The target was a leucine-rich repeat domain-containing protein from Leptospira noguchii.

Target sequence: MSFKKFSARNCMLKSIDKGIGKLTQCEILDLSNNEIEALPEEMIYMKSLKELRIQKNRITYFPEFLQDMTSLELIEVGENPIPKENWCKT

Starting antibody Fv, numbered sequentially along each chain: VH: EVQLVQSGAEVKKPGESLRISCKGSGYTFTSYYITWVRQMPGKGLEWMGRIRPKKSLTNYSPSFQGHVTISADKSISTAYLQWSSLKASDTAMYYCARMMGLPLLAMDYWGQGTLVTVSS VL: DIQMTQSPSSLSASVGDRVTITCRASQSVGSYLNWYQQKPGKAPKLLIYAADNLESGVPSRFSGSGSGTDFTLTISSLQPEDFATYYCQQTMPLKKLTFGQGTKVEIK

Here is the predicted structure of the unmutated complex.
Amino acid sequence: MSFKKFSARNCMLKSIDKGIGKLTQCEILDLSNNEIEALPEEMIYMKSLKELRIQKNRITYFPEFLQDMTSLELIEVGENPIPKENWCKT
Amino acid sequence: EVQLVQSGAEVKKPGESLRISCKGSGYTFTSYYITWVRQMPGKGLEWMGRIRPKKSLTNYSPSFQGHVTISADKSISTAYLQWSSLKASDTAMYYCARMMGLPLLAMDYWGQGTLVTVSS
Amino acid sequence: DIQMTQSPSSLSASVGDRVTITCRASQSVGSYLNWYQQKPGKAPKLLIYAADNLESGVPSRFSGSGSGTDFTLTISSLQPEDFATYYCQQTMPLKKLTFGQGTKVEIK
């Protein structure tokens, strides 16, 4: 798949399949308004990813591997139950 | 308590090289970004770039890319800002700051500043 | 590039006044806008992160609001120690952080 944008908004997803990492040409990933609790570390293989929208989910902690994704230009993560102490670490 | 202590003021001539430092203490140095901010006399704040010391990953503001080098030595909890050839327009106050990770990128603790004066 | 415009550029107010400073982005920046206070001769100090989260140790008279393009810093009852310049800072795009030009607050 060579889709530049992948969107699955409002789909009641509880998890993201590890195969998401195969979308190496994807620049925009929108998984907002689901029930997602964690992001798979296989997302590190998305070398073209510029924009990640995961607002309105059930994420409690921002994963460290995102700090290594130097292609990222925009992250939206609002309306997730992330405690303040879970934001500070890289 | 978290502290960032910067090296002392510098007076330089155009064309000279310079490296200034920022030493962090009171926290795990590799758990946060270190960022540099320029403030020209009487002006506002300008973001220069950041480093993730854990991985030596840098991001530069386009305005400073190629003009400065940001580096760190995590064994001594120290970050550096470096010029290979100073210009008079580099005269400014330079702050380092500890920076929270993505997506917040807030600068929660700041060094005292290093005044750099570049004049003929 | 995203431009950040603060208004007003300066203001004078009395102790006890409610002060409002706005920051407008040329494109949406989500909720990722931070506010800093800088007193003359001192390093900036973080007040508010992610639009509306008060940093630890910051007095409760400070608050932030907004999302998208329009953001507000409010001081509910101005105190003498609030004489300073205030800066907003956006974090999107993640590789080009931008400060507003600053708002100088003077106490009458």

All structures and binding outcomes here were computed, not measured.

The first variant, light Ser56Tyr in CDR-L2, left predicted binding about the same. Neither side chain made steady contact with the target, and the starting design remained the baseline.

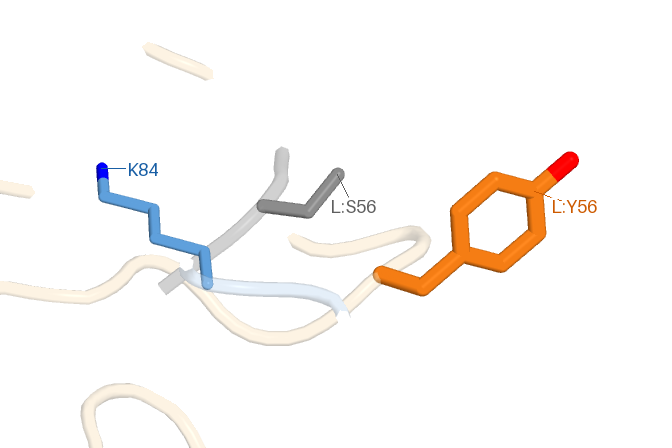
Light Ser56Tyr with target Lys84, showing the old side chain in gray, the new in orange and the target in blue. These views use one predicted model apiece and draw its polar contacts as dashes; only those that persist from model to model count as bonds in the text.

Heavy Lys54Phe in CDR-H2, with light Ser31Gly in CDR-L1, was computed to be neutral. Light position 31 had no steady contact either way. Heavy position 54 lost its salt bridge to target Glu64, perhaps tolerably because heavy Arg52 also paired with that glutamate.

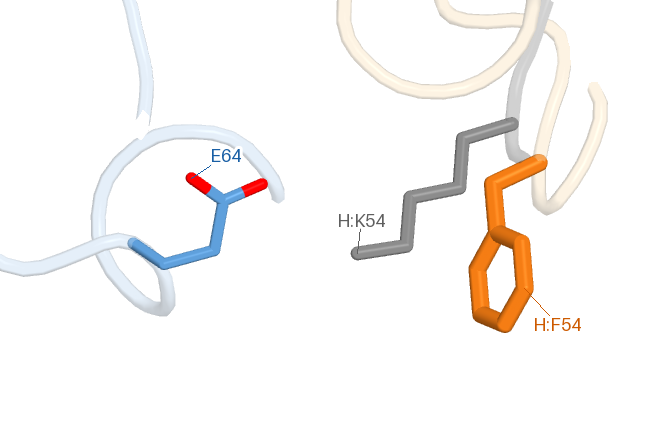
Heavy Lys54Phe with target Glu64.

With heavy Leu57Met in CDR-H2, the modelled interaction hardly changed. Leucine had rested against target Asp68, whereas methionine only grazed target Gln67 and Thr70. New contacts elsewhere, with target Thr90, may have compensated.

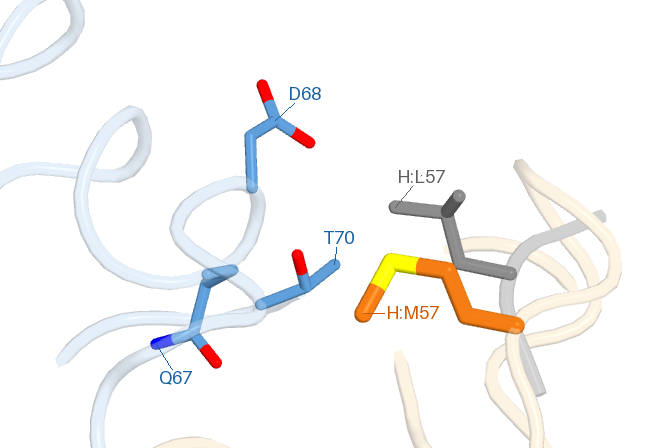
Heavy Leu57Met with target Gln67, Asp68 and Thr70.

Heavy Tyr33Gln in CDR-H1 was level with the baseline by the score. Glutamine gave up the tyrosine's hydrogen bond to target Gln67, suggesting that this bond was dispensable.

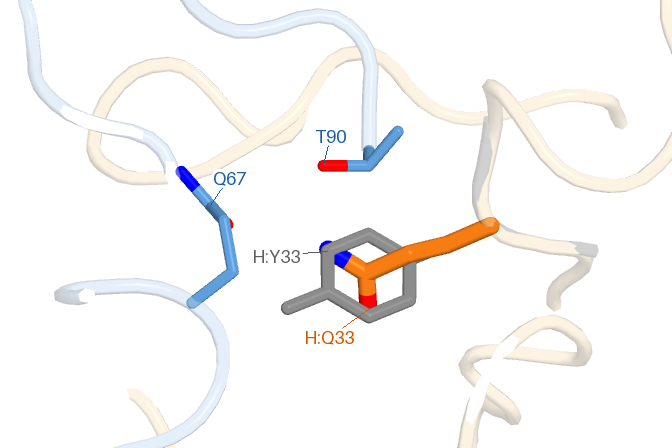
Heavy Tyr33Gln with target Gln67 and Thr90.

Heavy Lys55Arg in CDR-H2 was computed to be favorable and became the baseline. Arginine kept the salt bridge to Asp68, on a target helix, and also packed against that residue. Its broad, flat charged group may have offered a closer fit.

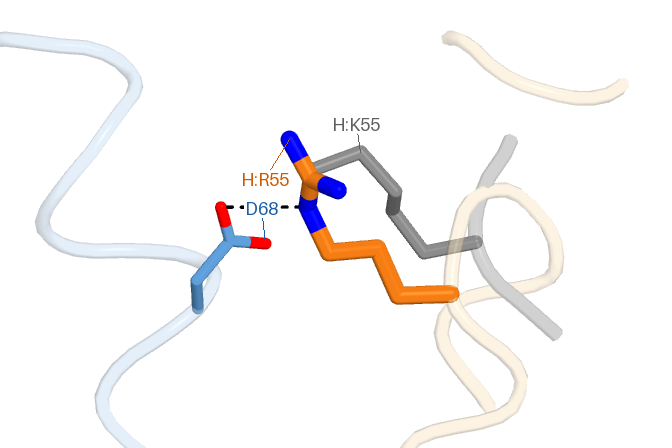
Heavy Lys55Arg with target Asp68.

Light Met92Phe in CDR-L3 weakened predicted binding and was dropped. Methionine had lain against target Leu74, and the ring touched both that residue and target Glu73. The contacts did not explain the decline.

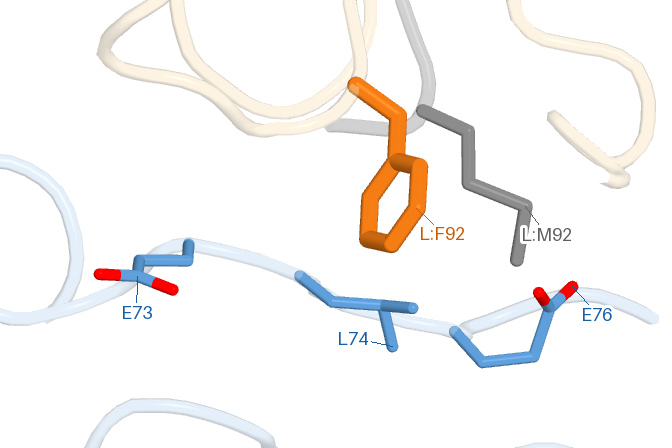
Light Met92Phe with target Glu73, Leu74 and Glu76.

Heavy Leu104Tyr in CDR-H3, with light Leu54Gly in CDR-L2, made little difference to the modelled interaction. Tyrosine kept the contact with target Trp87 and added target Cys88, while glycine lost only a glancing touch on target Lys84. Neighboring heavy Pro103 lost its packing with target Ile75 and Trp87, so gains and losses may have cancelled.

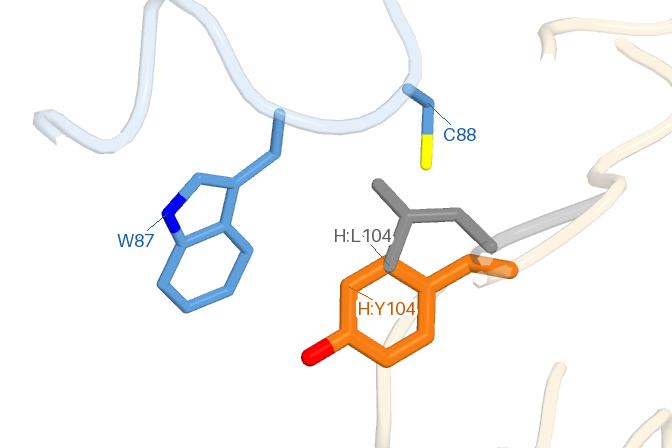
Heavy Leu104Tyr with target Trp87 and Cys88.

The variant combining heavy Arg52His in CDR-H2 and heavy Leu102Phe in CDR-H3 was expected to be a far weaker binder. Arginine had formed salt bridges with target Glu64 and Asp68, and leucine had nestled among target Phe62, Gln67 and Ile75. Afterwards the antibody could not be placed reliably on the target. Histidine, shorter and mostly uncharged, may have failed to pair with the acids, or phenylalanine may have been too bulky, but neither replacement was tested alone.

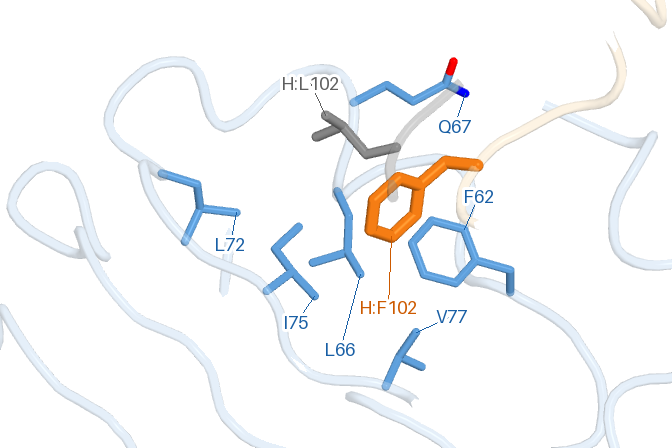
Heavy Leu102Phe with target Phe62, Leu66, Gln67, Leu72, Ile75 and Val77.

Heavy Arg55Lys, with light Pro93Phe in CDR-L3, strengthened predicted binding, and both were carried forward. The restored lysine retained the salt bridge and packing with target Asp68. Proline had only brushed target Glu73, whereas phenylalanine settled against Leu74 on a target strand. Covering that hydrophobic side chain was the likely gain, since light Phe93 was now the only difference from the starting design.

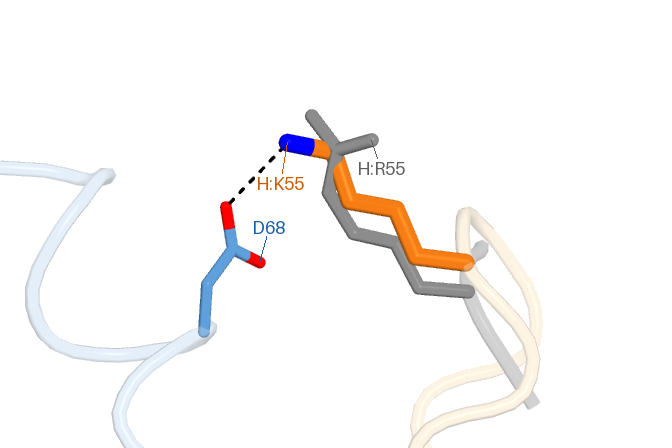
Heavy Arg55Lys with target Asp68.

Light Leu94Ser in CDR-L3 was computed to be unfavorable. Leucine had stretched across target Leu72, Glu73, Leu74 and Ile75. Serine kept the main-chain hydrogen bond with target Glu73 and added a bond to the backbone of target Leu72, but this apparently did not repay the lost nonpolar packing.

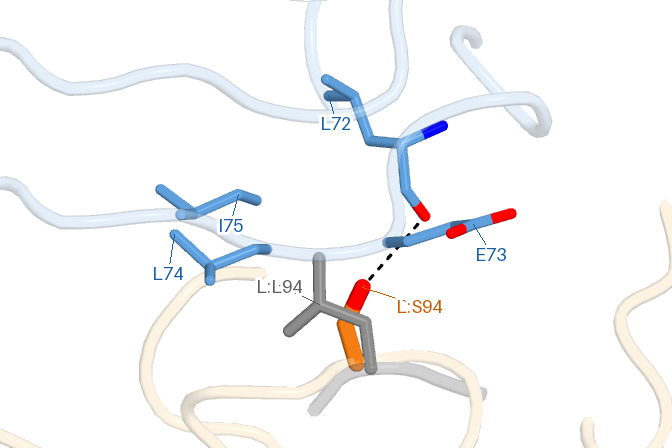
Light Leu94Ser with target Leu72, Glu73, Leu74 and Ile75.

Heavy Pro103Phe in CDR-H3 was inferior by the score. Phenylalanine kept proline's contacts with target Phe62, Val77 and Trp87 and even reached target Ile82, so lost contacts were not the explanation. Proline's rigidity may have helped to shape the loop.

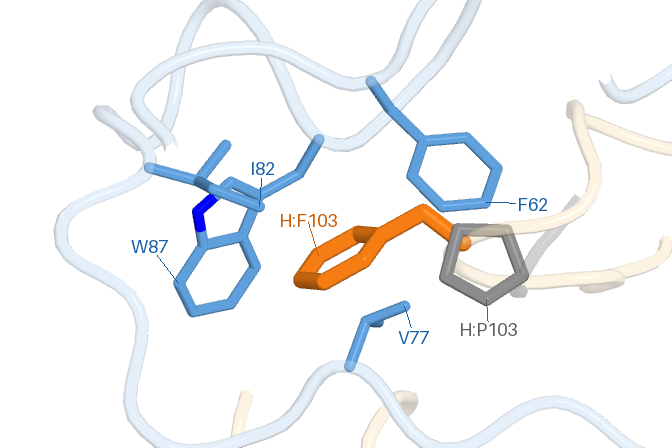
Heavy Pro103Phe with target Phe62, Val77, Ile82 and Trp87.

With heavy Tyr33Ser and light Leu94Lys, the modelled interaction got much weaker. Serine lost the hydrogen bonds to target Gln67. Lysine kept the main-chain bond to target Glu73 but no longer lay against target Leu72 or Leu74. The earlier single replacements pointed toward the loss of light Leu94 as a cause, although heavy Ser33 may have contributed.

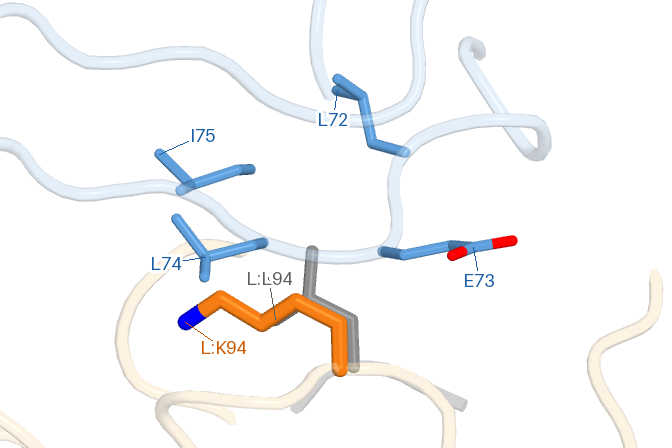
Light Leu94Lys with target Leu72, Glu73, Leu74 and Ile75.

Heavy Leu57Arg was expected to give a weaker binder. Both side chains leaned on target Asp68 and Thr70, and arginine formed no salt bridge. It may have brought an unpaired charge into an already basic loop.

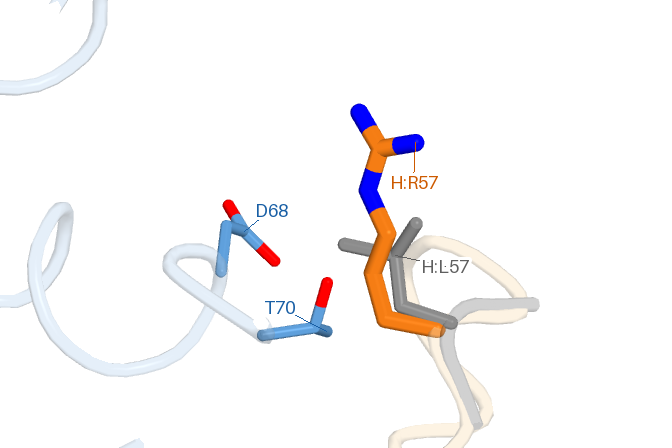
Heavy Leu57Arg with target Asp68 and Thr70.

Heavy Lys54Ile with heavy Leu104Tyr left predicted binding essentially unchanged. The salt bridge from heavy position 54 to target Glu64 again vanished without evident cost, and tyrosine took over leucine's contact with target Trp87. The baseline stayed as it was.

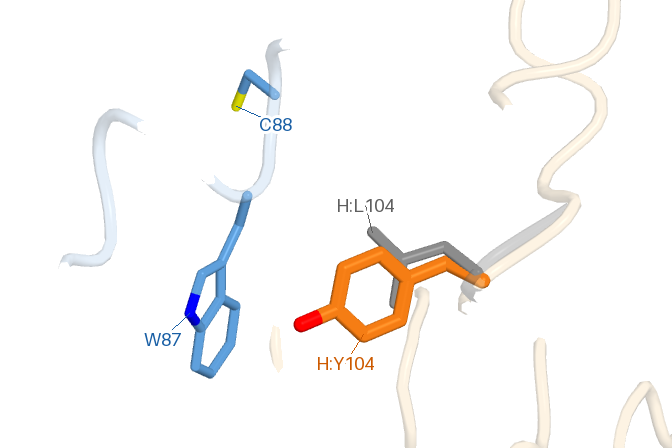
Heavy Leu104Tyr with target Trp87 and Cys88.

Light Gly30Ser in CDR-L1, with light Met92Phe, was superior by the score and became the baseline. Where glycine had made no steady contact, serine hydrogen-bonded to target Glu76. Phenylalanine kept methionine's contact with target Leu74 and also met that glutamate. Light Met92Phe alone had been computed to be unfavorable before light Phe93 was present, so either the serine supplied the gain or the ring fitted better among its new neighbors.

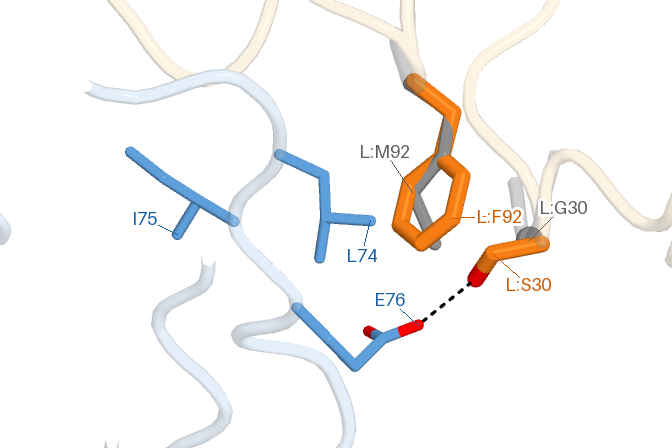
Light Met92Phe and Gly30Ser with target Leu74, Ile75 and Glu76.

Heavy Tyr32Phe in CDR-H1, with heavy Asp108Pro in CDR-H3, was computed to be neutral and was not kept. The ring's contact shifted from target Lys89 to Thr90, while heavy position 108 had no steady partner before or after.

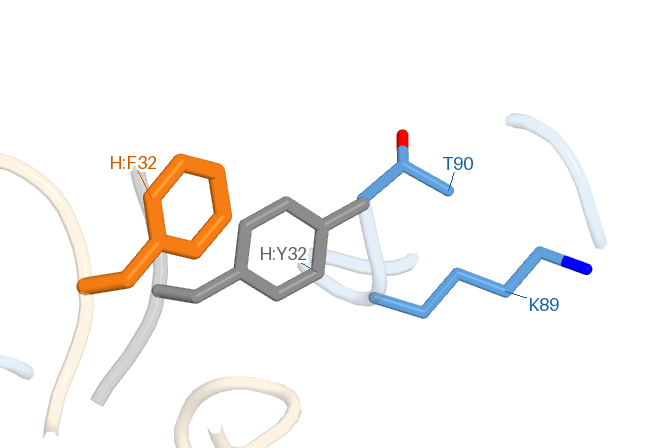
Heavy Tyr32Phe with target Lys89 and Thr90.

Heavy Met100Asp in CDR-H3, with light Tyr32Phe in CDR-L1, left the modelled interaction about as strong as the baseline. Heavy position 100 only skimmed target Cys88 either way. Without the hydroxyl, light position 32 lost hydrogen bonds to target Glu76 and the Val77 backbone, and light Ser30 lost its bond too. The ring's packing against target Val77 may have offset this.

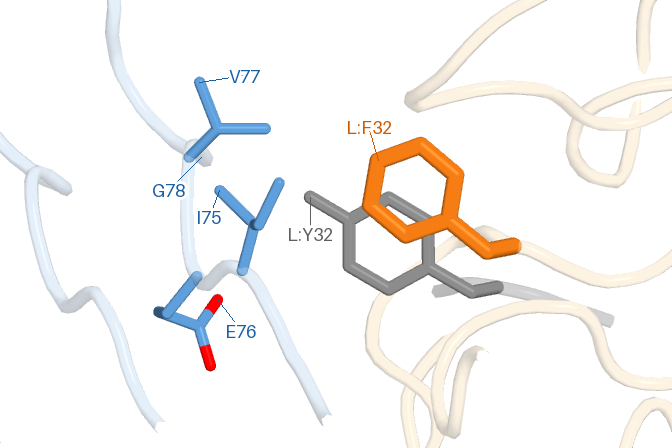
Light Tyr32Phe with target Ile75, Glu76, Val77 and Gly78.

The best design overall therefore carried light Gly30Ser, Met92Phe and Pro93Phe, with the heavy chain back at its starting sequence. Its predicted binding was far stronger than at the start, and its interface was modelled with confidence.

Final design: VH: EVQLVQSGAEVKKPGESLRISCKGSGYTFTSYYITWVRQMPGKGLEWMGRIRPKKSLTNYSPSFQGHVTISADKSISTAYLQWSSLKASDTAMYYCARMMGLPLLAMDYWGQGTLVTVSS VL: DIQMTQSPSSLSASVGDRVTITCRASQSVSSYLNWYQQKPGKAPKLLIYAADNLESGVPSRFSGSGSGTDFTLTISSLQPEDFATYYCQQTFFLKKLTFGQGTKVEIK

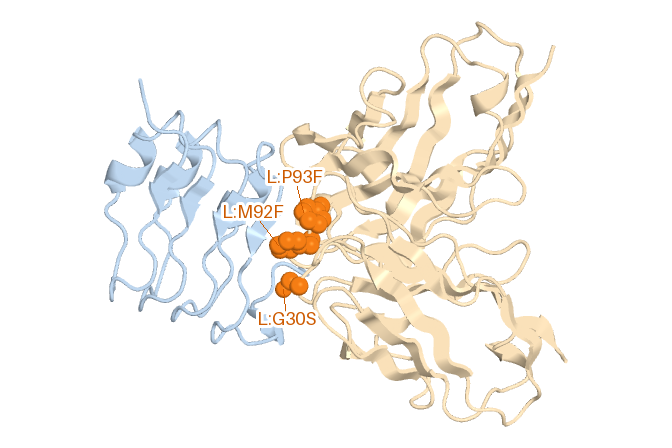
The final complex, with the target in pale blue, the binder in pale orange and the side chains that differ from the start as orange spheres.

Taken together, the predictions favored hydrophobic cover over the target stretch from Leu72 to Ile75, with leucine at light 94 and phenylalanine at light 93. Phenylalanine at light 92 was favored only in a design that also had light Phe93 and light Ser30, a small hydrogen-bond donor facing target Glu76. On the heavy chain, they favored keeping Leu102 and Pro103 against the nonpolar target residues Phe62, Ile75, Val77 and Trp87. They also favored positive charges at heavy 52 and 55 opposite the target helix bearing Glu64 and Asp68, although heavy Arg52 and Leu102 were only ever replaced together.

Heavy positions 54 and 104 tolerated the replacements tried. The predictions argued against small polar or charged residues at light 94, arginine at heavy 57, phenylalanine at heavy 103, and heavy His52 combined with Phe102. Extra contacts alone did not ensure stronger predicted binding.